# Recognising the Winged-Helix Face of a TrmB-Family Regulator: An Antibody Case Study

## The surface beneath the binder

The binder covers a compact patch of mixed character: a strand segment carrying a prominent positive charge, a neighbouring aromatic side chain, a proline-containing loop on one side and an acidic helix position on the other. The target is a TrmB N-terminal domain-containing transcription regulator from a bacterial candidate phylum, and the chain studied may be one domain of a longer protein. The binder is an antibody Fv, a heavy chain (H:) paired with a light chain (L:). Every structure and every binding outcome below was calculated; none was measured.

Target sequence: MTDRKIVTQLIKFGFTVPQAKLYLAGLKLGPELMARLSRQSSVRRTTAYYIMKELMRRGFFSMRKVGKRSYYIATNGKELFKMIRRREKLIKKLLPLLNKLK

Starting binder: VH: QVQLQQSGAELMKPGASVKISCKATGYTSINYLIEWVKQRPGHGLEWIGEILPHRGATHYNEKFKGKATFTADKSSNTAYMQLSSLTSEDSAVYYCARGPLFPKKSIFYWGQGTSVTVSS VL: DIKMTQSPSSMYASLGERVTITCKASQDISNKLNWFQQKPGKSPKTLIYRASNLADGVPSRFSGSGSGQDYSLTISSLEYEDMGIYYCLQHKSTPYTFGSGTKLEIK

Modelled complex:
């Protein structure tokens, strides 16, 4: 599957174009500095820092400092599937409560 | 499931160096840190430091700077710790450990330990 | 460095008894605390991660609780196989630091 096709599917999943590019770069590079992620994704560094906060909040990246440097780690596909399963379980618990709001 | 296989026991002379290996199996991902821990009777457990094998990035507990050196071979999923200028204070069981994906599960899977004995 | 104060250092308890071991951090560690069990001649085994999450394959009689600076490991009903030394670890900031251990013995 080409990078363009992968980005398209990530957009359908709910990413913006820059988010999809940055996430794909993270999957390709492994744990990496923001400067390298920015170059690989063609997302400007200031924009990359901004959208990285949202991607980490949503569980698609994590960050770990090693010494003085921060390394960003994209959530792999297996862990992404686990995250979706947890959200499904939450909605199943929530659904009876929501159905009572009529 | 992740397994960490360490190299065997070492009997060493003062002033020598020793290199301990830690091979990860069960995962092929490079997206983790390998942590190193020292256990000596009467002194509990001490964190030595960590290595990110993918980039070779290291962070050492200041107490162990100059004593411990971390390296890794990504192709074999093996991390190494070298201890230099051995003294009797370095006689201990040394563990490697890691978490699966996220730093918040750090020090979750433990190797079996490597005993280092420095003769006086 | 974050100091971990673990208590008690050792204890005796009866089979079936509820056992509680505590760790106090010198500052907030935001639930970045693991509990380990170590039996003689063995490596540590992870029981609890992130203060309250039970590791796979660990019996449900083990539980973890706490927040901020104060954390506890509880064994709801002590079994003979639970003898060993228990350690906490904070992983909020480096250097990561361990509690001094609690030796648990059955009378």
């Amino acid at each position: 599957m080409t990078d363009r096709k992968i980005v398209t599917q990530l957009i359908k999943f709910g990413f913006t174009v820059p988010q999809a590019k940055l996430y794909l770069a993270g999957l390709k590079l492994g744990p990496e500095l923001m400067a390298r992620l920015s170059r690989q994704s063609s997302v400007r560094r200031t924009t990359a820092y901004y959208i990285m906060k949202e991607l980490m909040r949503r569980g698609f990246f994590s960050m770990r400092k090693v010494g003085k440097r921060s390394y960003y780690i994209a959530t792999n596909g297996k862990e992404l599937f686990k995250m979706i399963r947890r959200r499904e379980k939450l909605i199943k618990k929530l659904l009876p409560l929501l159905n009572k709001l009529k | 499931q992740v397994q960490l296989q360490q190299s065997g026991a070492e009997l060493m002379k003062p002033g020598a160096s020793v290199k301990i290996s830690c091979k990860a199996t069960g995962y092929t991902s490079i997206n983790y840190l390998i942590e190193w821990v020292k256990q000596r009777p009467g002194h509990g457990l001490e964190w030595i430091g960590e290595i990110l094998p993918h980039r070779g990035a290291t962070h050492y507990n200041e107490k162990f700077k100059g004593k411990a050196t971390f390296t890794a071979d990504k192709s074999s999923n093996t991390a190494y710790m070298q201890l230099s200028s051995l003294t009797s204070e370095d006689s201990a069981v040394y563990y490697c450990a890691r978490g699966p994906l996220f730093p918040k599960k750090s020090i979750f899977y433990w190797g079996q330990g490597t005993s280092v004995t420095v003769s006086s | 460095d974050i100091k971990m104060t673990q208590s008690p250092s050792s204890m005796y308890a009866s089979l079936g008894e509820r056992v509680t071991i505590t760790c106090k951090a010198s500052q907030d560690i935001s639930n970045k605390l693991n509990w380990f069990q170590q039996k003689p001649g063995k490596s540590p085994k992870t029981l609890i991660y992130r203060a309250s999450n039970l590791a796979d394959g660990v019996p449900s009689r083990f539980s973890g609780s706490g927040s901020g600076q104060d954390y506890s490991l509880t064994i709801s009903s002590l079994e003979y196989e639970d003898m060993g030394i228990y350690y906490c670890l904070q992983h909020k900031s480096t250097p990561y630091t361990f509690g001094s251990g609690t030796k648990l013995e059955i009378k």

Residues are numbered sequentially along each chain, not by an antibody scheme. Residues without a prefix belong to the target.

In the starting model, H:Glu35 and H:Glu50 formed salt bridges with Arg64, and H:Leu33 lay against the same arginine. H:Leu52 nestled between Pro31 and Tyr71, H:Arg55 paired with Glu32, and the side chain of H:His54 hydrogen-bonded to the backbone of Leu29. H:Ala57 and H:His59 lined the edge at Val66. H:Phe102 touched Thr75, while L:Tyr96 hydrogen-bonded to Arg64.

## The strand face around Arg64 and Tyr71

Step 1 tested H:P103Y in the third heavy-chain loop, H3. The variant showed essentially unchanged predicted binding to the target, and the starting design was kept. H:Pro103 had only grazed Ser62, and H:Tyr103 made no lasting contact. With so little to lose, a neutral result is unsurprising.

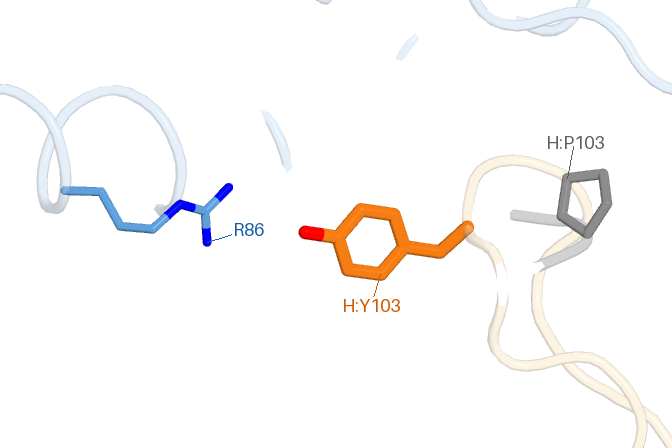
H:P103Y with the old binder laid onto the new pose, near target Arg86; the old side chain is gray, the new one orange and the target blue. These views use one predicted model apiece and draw its polar contacts as dashes; some don't hold up in repeat predictions, and the text doesn't count them.

Step 2 combined H:H59V with L:Y96Q. Honestly, the double mutant looked like a step backward in the predictions, and it was dropped. H:His59 had rested on Val66 and Gly67, and L:Tyr96 had hydrogen-bonded to Arg64. The variant's modelled pose was too uncertain to show which contacts survived, so the fault cannot be assigned to either mutation.

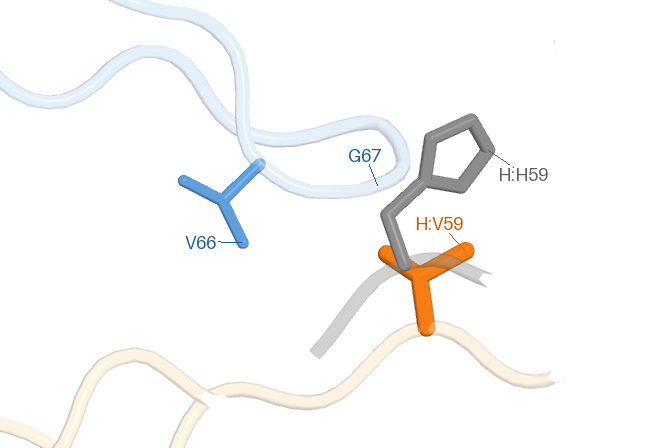
H:H59V beside target residues Val66 and Gly67.

Step 3 brought together H:E50L, H:L52D and H:R55N, all in the second heavy-chain loop, H2. The triple-mutant form of the binder was predicted to grip the target far less tightly, and it was set aside. The changes put at risk a salt bridge to Arg64, nonpolar contact with Pro31 and Tyr71, and a salt bridge to Glu32. Removing charge where it was paired and adding it where it was not probably hurt, though the pose was unreliable and the three effects remain entangled.

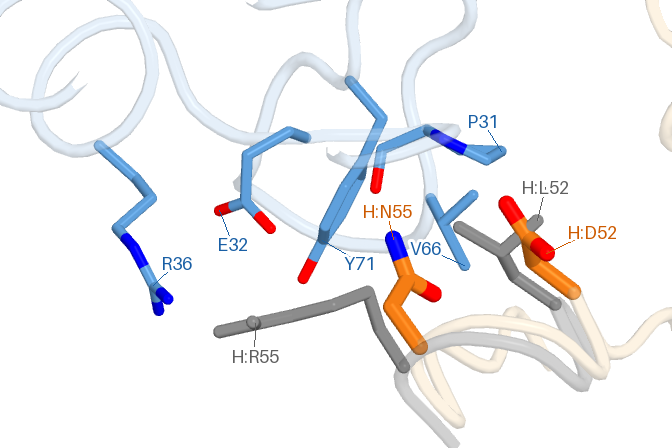
H:R55N and H:L52D laid onto the earlier design's pose, with target residues Pro31, Glu32, Arg36, Val66 and Tyr71.

Step 4 paired H:H59L with H:L101G. The variant showed much reduced predicted binding to the target, and the starting design stayed in place. Besides the histidine's contacts with Val66 and Gly67, the pair altered H:Leu101, which had lightly touched Ser62 and Ile73. Glycine has no side chain to offer there, a possible part of the loss, but no trustworthy pose separated the two mutations.

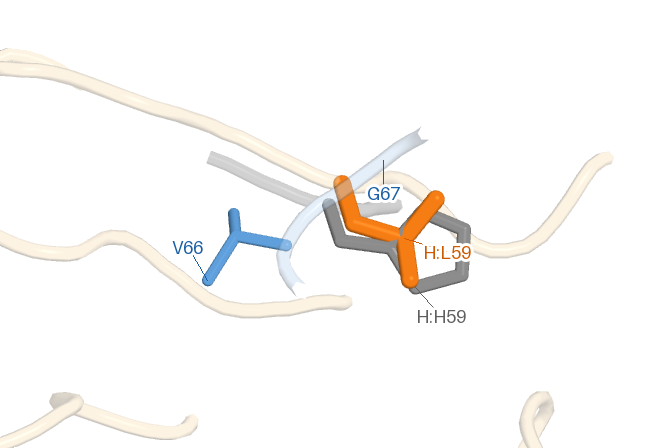
H:H59L beside target residues Val66 and Gly67.

Step 5 joined H:L52T, H:P103G and L:Y96W. Honestly, the triple mutant looked like a large step backward by computed ranking, and it was not carried forward. H:Leu52 had the most substantial contact at stake, against Pro31 and Tyr71; threonine is smaller and more polar, which may suit that site poorly. The model gave no dependable view of the new contacts, and the shares of the other two mutations are unknown.

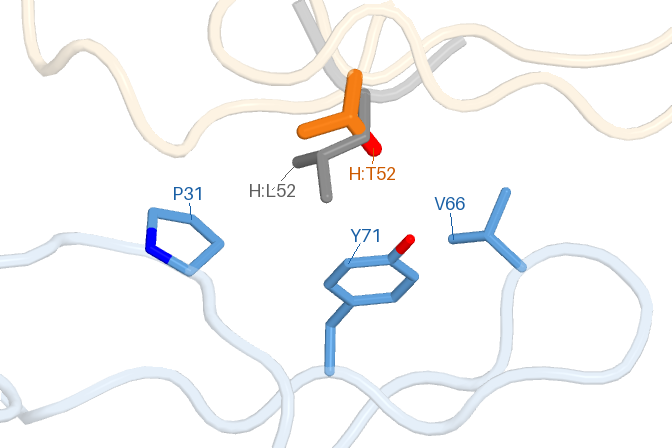
H:L52T laid onto the earlier design's pose, with target residues Pro31, Val66 and Tyr71.

## The Val66 edge and the loops beside it

Step 6 changed one residue, H:A57I in H2. This form of the binder was predicted to grip the target less tightly, so the starting design remained the best so far. The small H:Ala57 had sat against both Val66 and Tyr71. Isoleucine is much bulkier, and the likeliest reading is that the site lacked room for it, although the uncertain pose could not confirm this.

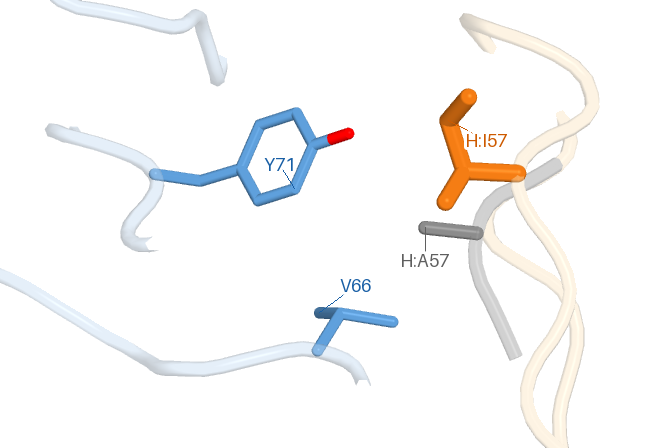
H:A57I beside target residues Val66 and Tyr71.

Step 7 tested H:K104R with H:I107V in H3. The variant showed roughly unchanged predicted binding to the target, and neither mutation was kept. None of the old or new side chains held a steady contact with the target. Both swaps also preserved chemical character, charge in one case and greasiness in the other, which fits the flat result.

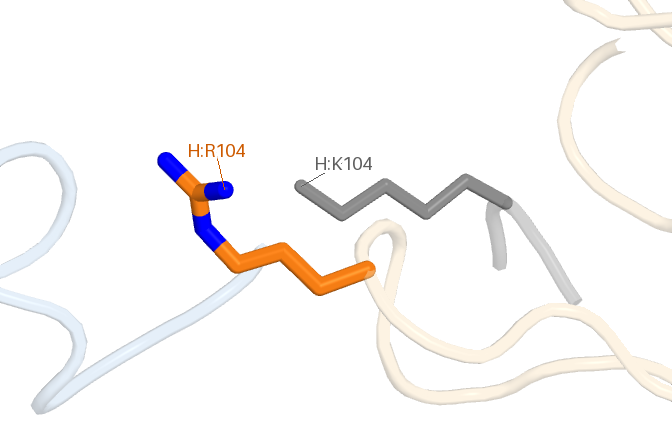
H:K104R with the old binder laid onto the new pose; no target residue is close enough to be drawn.

Step 8 combined H:L33D, in the first heavy-chain loop, H1, with H:T58Y in H2. Honestly, the double mutant looked like a large step backward in the modelled comparison, and it was discarded. H:Leu33 had lain against Arg64, already paired with two glutamates; a third acid there may have been one too many. H:Thr58 had made only light contact with Val66 and Gly67. The pose was not dependable, so the blame stays shared.

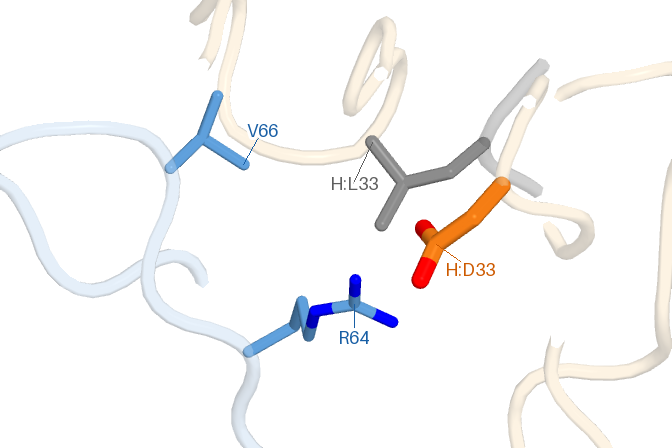
H:L33D laid onto the earlier design's pose, with target residues Arg64 and Val66.

Step 9 returned to the Val66 edge with H:H59S alone. This form of the binder was predicted to grip the target more tightly, and it became the best design so far. H:Ser59 kept contact with Val66 but gave up Gly67, while H:Leu101 gained contact with Pro31. A small polar side chain may suit this edge better than the bulkier histidine ring.

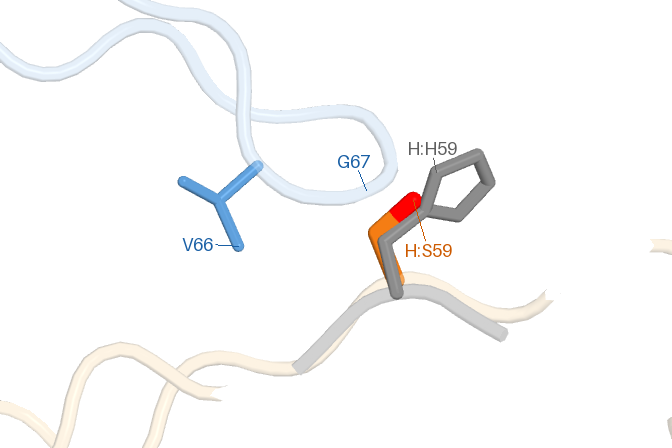
H:H59S beside target residues Val66 and Gly67.

## The H3 loop over Ser62 and Glu79

Step 10 tested H:F102P on the serine-bearing design. The variant showed about the same predicted binding to the target, and the mutation was not adopted. H:Phe102 now rested on Ser62; H:Pro102 kept that contact and added Arg64, but H:Leu101 lost its hold on Pro31. The gain and loss may simply have offset each other.

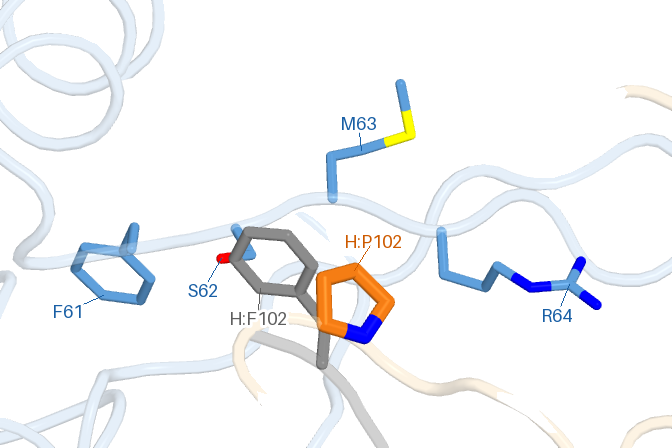
H:F102P near target residues Phe61, Ser62, Met63 and Arg64.

Step 11 placed H:F102P together with H:G99N and H:K104E. Honestly, the triple mutant looked like a large improvement in the predictions, and all three mutations were carried forward. H:Asn99 lightly met Arg64, H:Pro102 and H:Glu104 brushed Ser62, and the unchanged H:Pro103 settled against Arg64. Since H:F102P alone had made little difference, the gain probably depended on one or both partners, but no variant separated them.

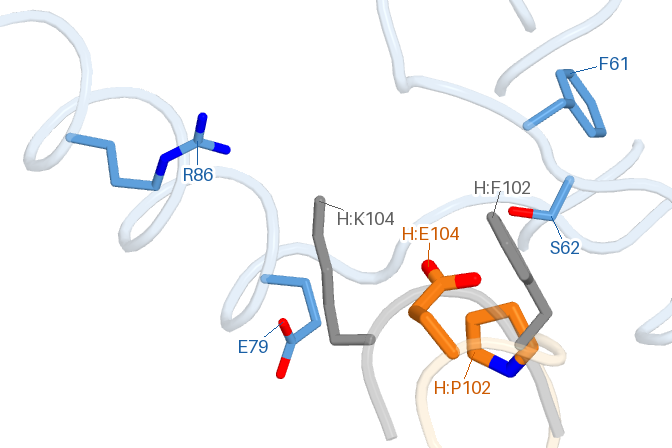
H:F102P and H:K104E near target residues Phe61, Ser62, Glu79 and Arg86.

Step 12 combined H:K105R with L:H91S. This form of the binder was predicted to grip the target more tightly, and both mutations joined the best design so far. The contacts do not explain why. H:Lys105 had formed a salt bridge with Glu79, whereas H:Arg105 held no steady contact; L:91 touched nothing before or after. Around them, H:Pro102 pressed more firmly on Ser62, H:Pro103 moved from Arg64 to Glu79, and H:Glu104 came near Glu79, a pairing of like charges.

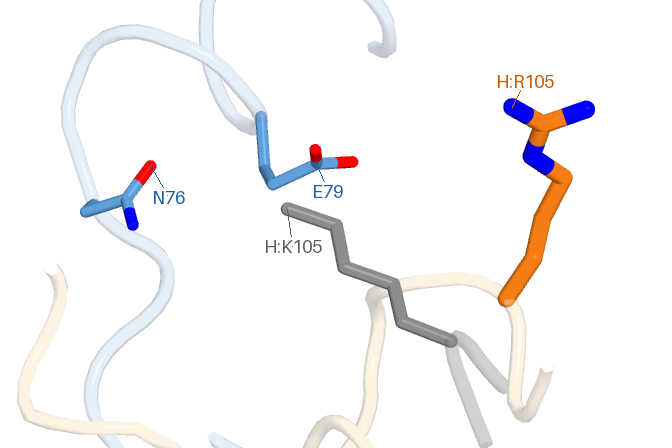
H:K105R near target residues Asn76 and Glu79.

Step 13 shortened that acid with H:E104D. The variant showed reduced predicted binding to the target, so glutamate was retained. H:Glu104 had made side-chain contact with Glu79 despite their like charges. H:Asp104 lost that contact but kept the unfavourable charge pairing, a plausible reason for the decline.

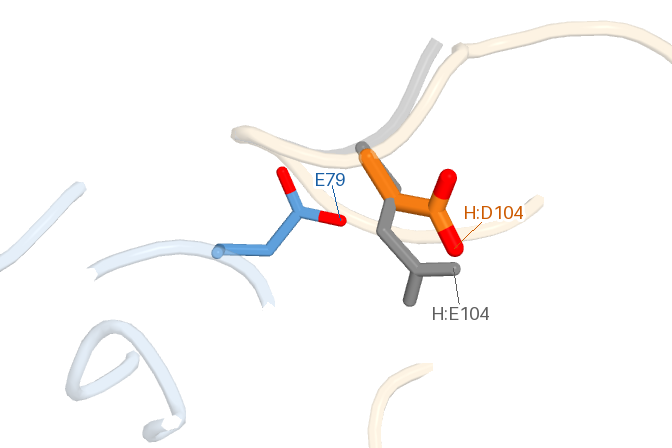
H:E104D beside target residue Glu79.

## Arg64 and its neighbours

Step 14 joined H:L52E with H:T58K in H2. Honestly, the double mutant looked like a large step backward in computed binding, and it was rejected. Glutamate replaced the leucine that had filled the space by Pro31 and Tyr71, and a charged group is probably a poor substitute in that nonpolar contact. The pose was again unreliable, and the part played by H:Lys58 is unresolved.

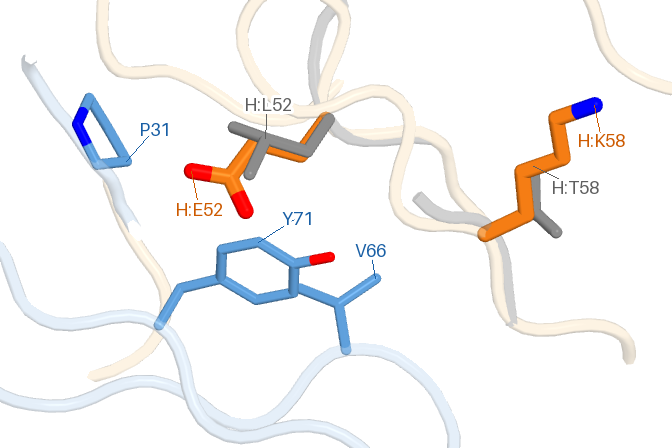
H:L52E and H:T58K laid onto the earlier design's pose, with target residues Pro31, Val66 and Tyr71.

Step 15 changed the light chain alone, with L:Y96I. This form of the binder was predicted to grip the target about as tightly, and the best design so far stood. L:Tyr96 had hydrogen-bonded to Arg64; L:Ile96 cannot do so and found no steady contact. That bond therefore seems to contribute little by itself.

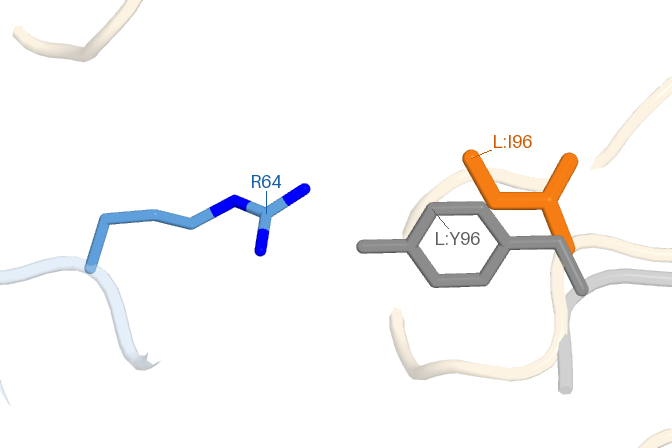
L:Y96I beside target residue Arg64.

Step 16 isolated H:E50L. The variant showed reduced predicted binding to the target, and glutamate stayed. Leucine cannot form the salt bridge to Arg64 and only skimmed Arg64 and Val66. The salt bridge from H:Glu35 disappeared too, as did H:Arg55's bond to the backbone of Pro31 and H:Ser59's contact with Val66. New H3 contacts with Ser62, Arg64 and Glu79 evidently did not compensate.

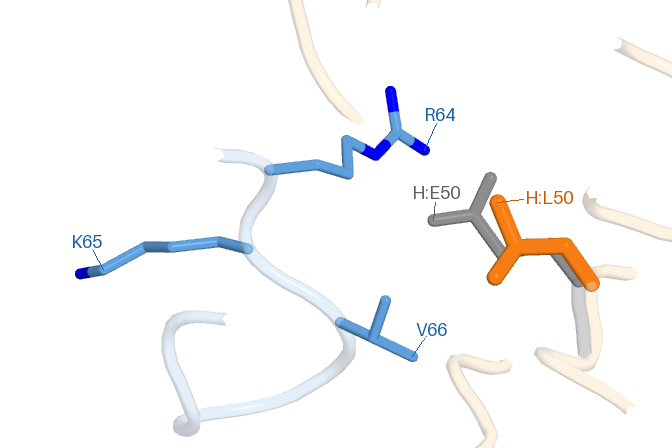
H:E50L near target residues Arg64, Lys65 and Val66.

Step 17 combined H:E104S, H:I107V and L:Y96K. Honestly, the triple mutant looked like a step backward in the predictions, and it was not kept. H:Ser104 hydrogen-bonded to Glu79, but L:Lys96 sat near Arg64, and the contacts of H:Leu33, H:Glu35 and H:Glu50 with that arginine vanished. Repulsion between the two positive charges may have contributed, though the mutations were not tested separately.

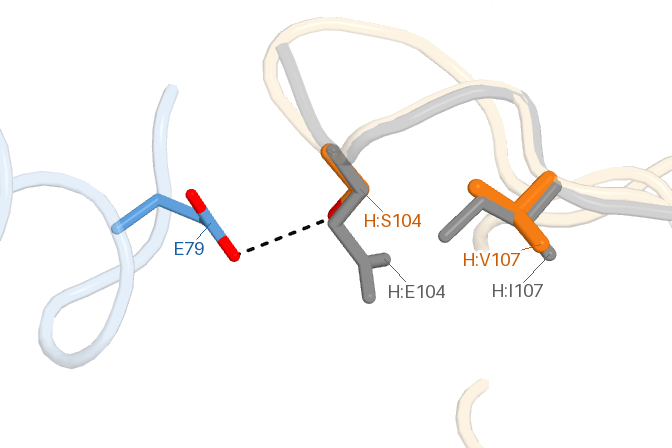
H:E104S and H:I107V near target residue Glu79.

## The resulting interface

The overall best was the design from step 12, carrying H:H59S, H:G99N, H:F102P, H:K104E, H:K105R and L:H91S. It was predicted to bind far better than the starting design, with a confidently modelled interface.

Final binder: VH: QVQLQQSGAELMKPGASVKISCKATGYTSINYLIEWVKQRPGHGLEWIGEILPHRGATSYNEKFKGKATFTADKSSNTAYMQLSSLTSEDSAVYYCARNPLPPERSIFYWGQGTSVTVSS VL: DIKMTQSPSSMYASLGERVTITCKASQDISNKLNWFQQKPGKSPKTLIYRASNLADGVPSRFSGSGSGQDYSLTISSLEYEDMGIYYCLQSKSTPYTFGSGTKLEIK

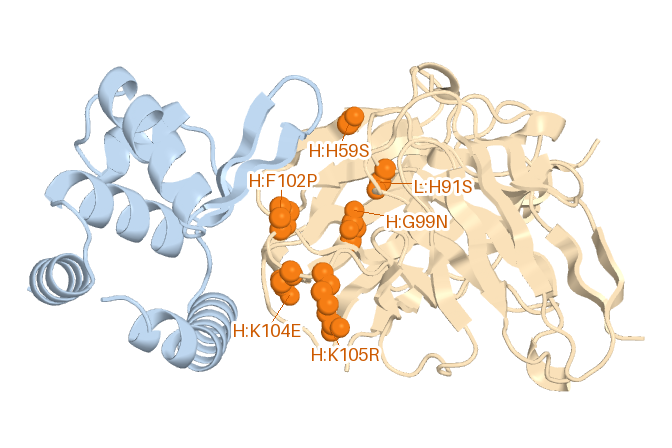
The whole final complex, with the target pale blue, the binder pale orange and the side chains that differ from the start shown as orange spheres.

## What this target wants from a binder

The predictions favor acids facing Arg64. H:Glu50 has the clearest support, since leucine alone weakened predicted binding there; H:Glu35 shares the arginine but was never mutated. Nearby, L:96 seems tolerant of isoleucine, while lysine is best avoided as a precaution.

Beside Pro31 and Tyr71, a greasy H:Leu52 is favored: aspartate, threonine and glutamate all appeared in much weaker variants, though always with other mutations. At the Val66 edge, small side chains look best, with alanine at H:57 and serine at H:59. Isoleucine at H:57 is the bulk to avoid.

In H3, proline at H:102 and glutamate at H:104 belong to a successful combination, but proline alone was neutral. Shortening H:Glu104 to aspartate was unfavorable. Arginine at H:105 arrived with a light-chain change, so its own value remains open.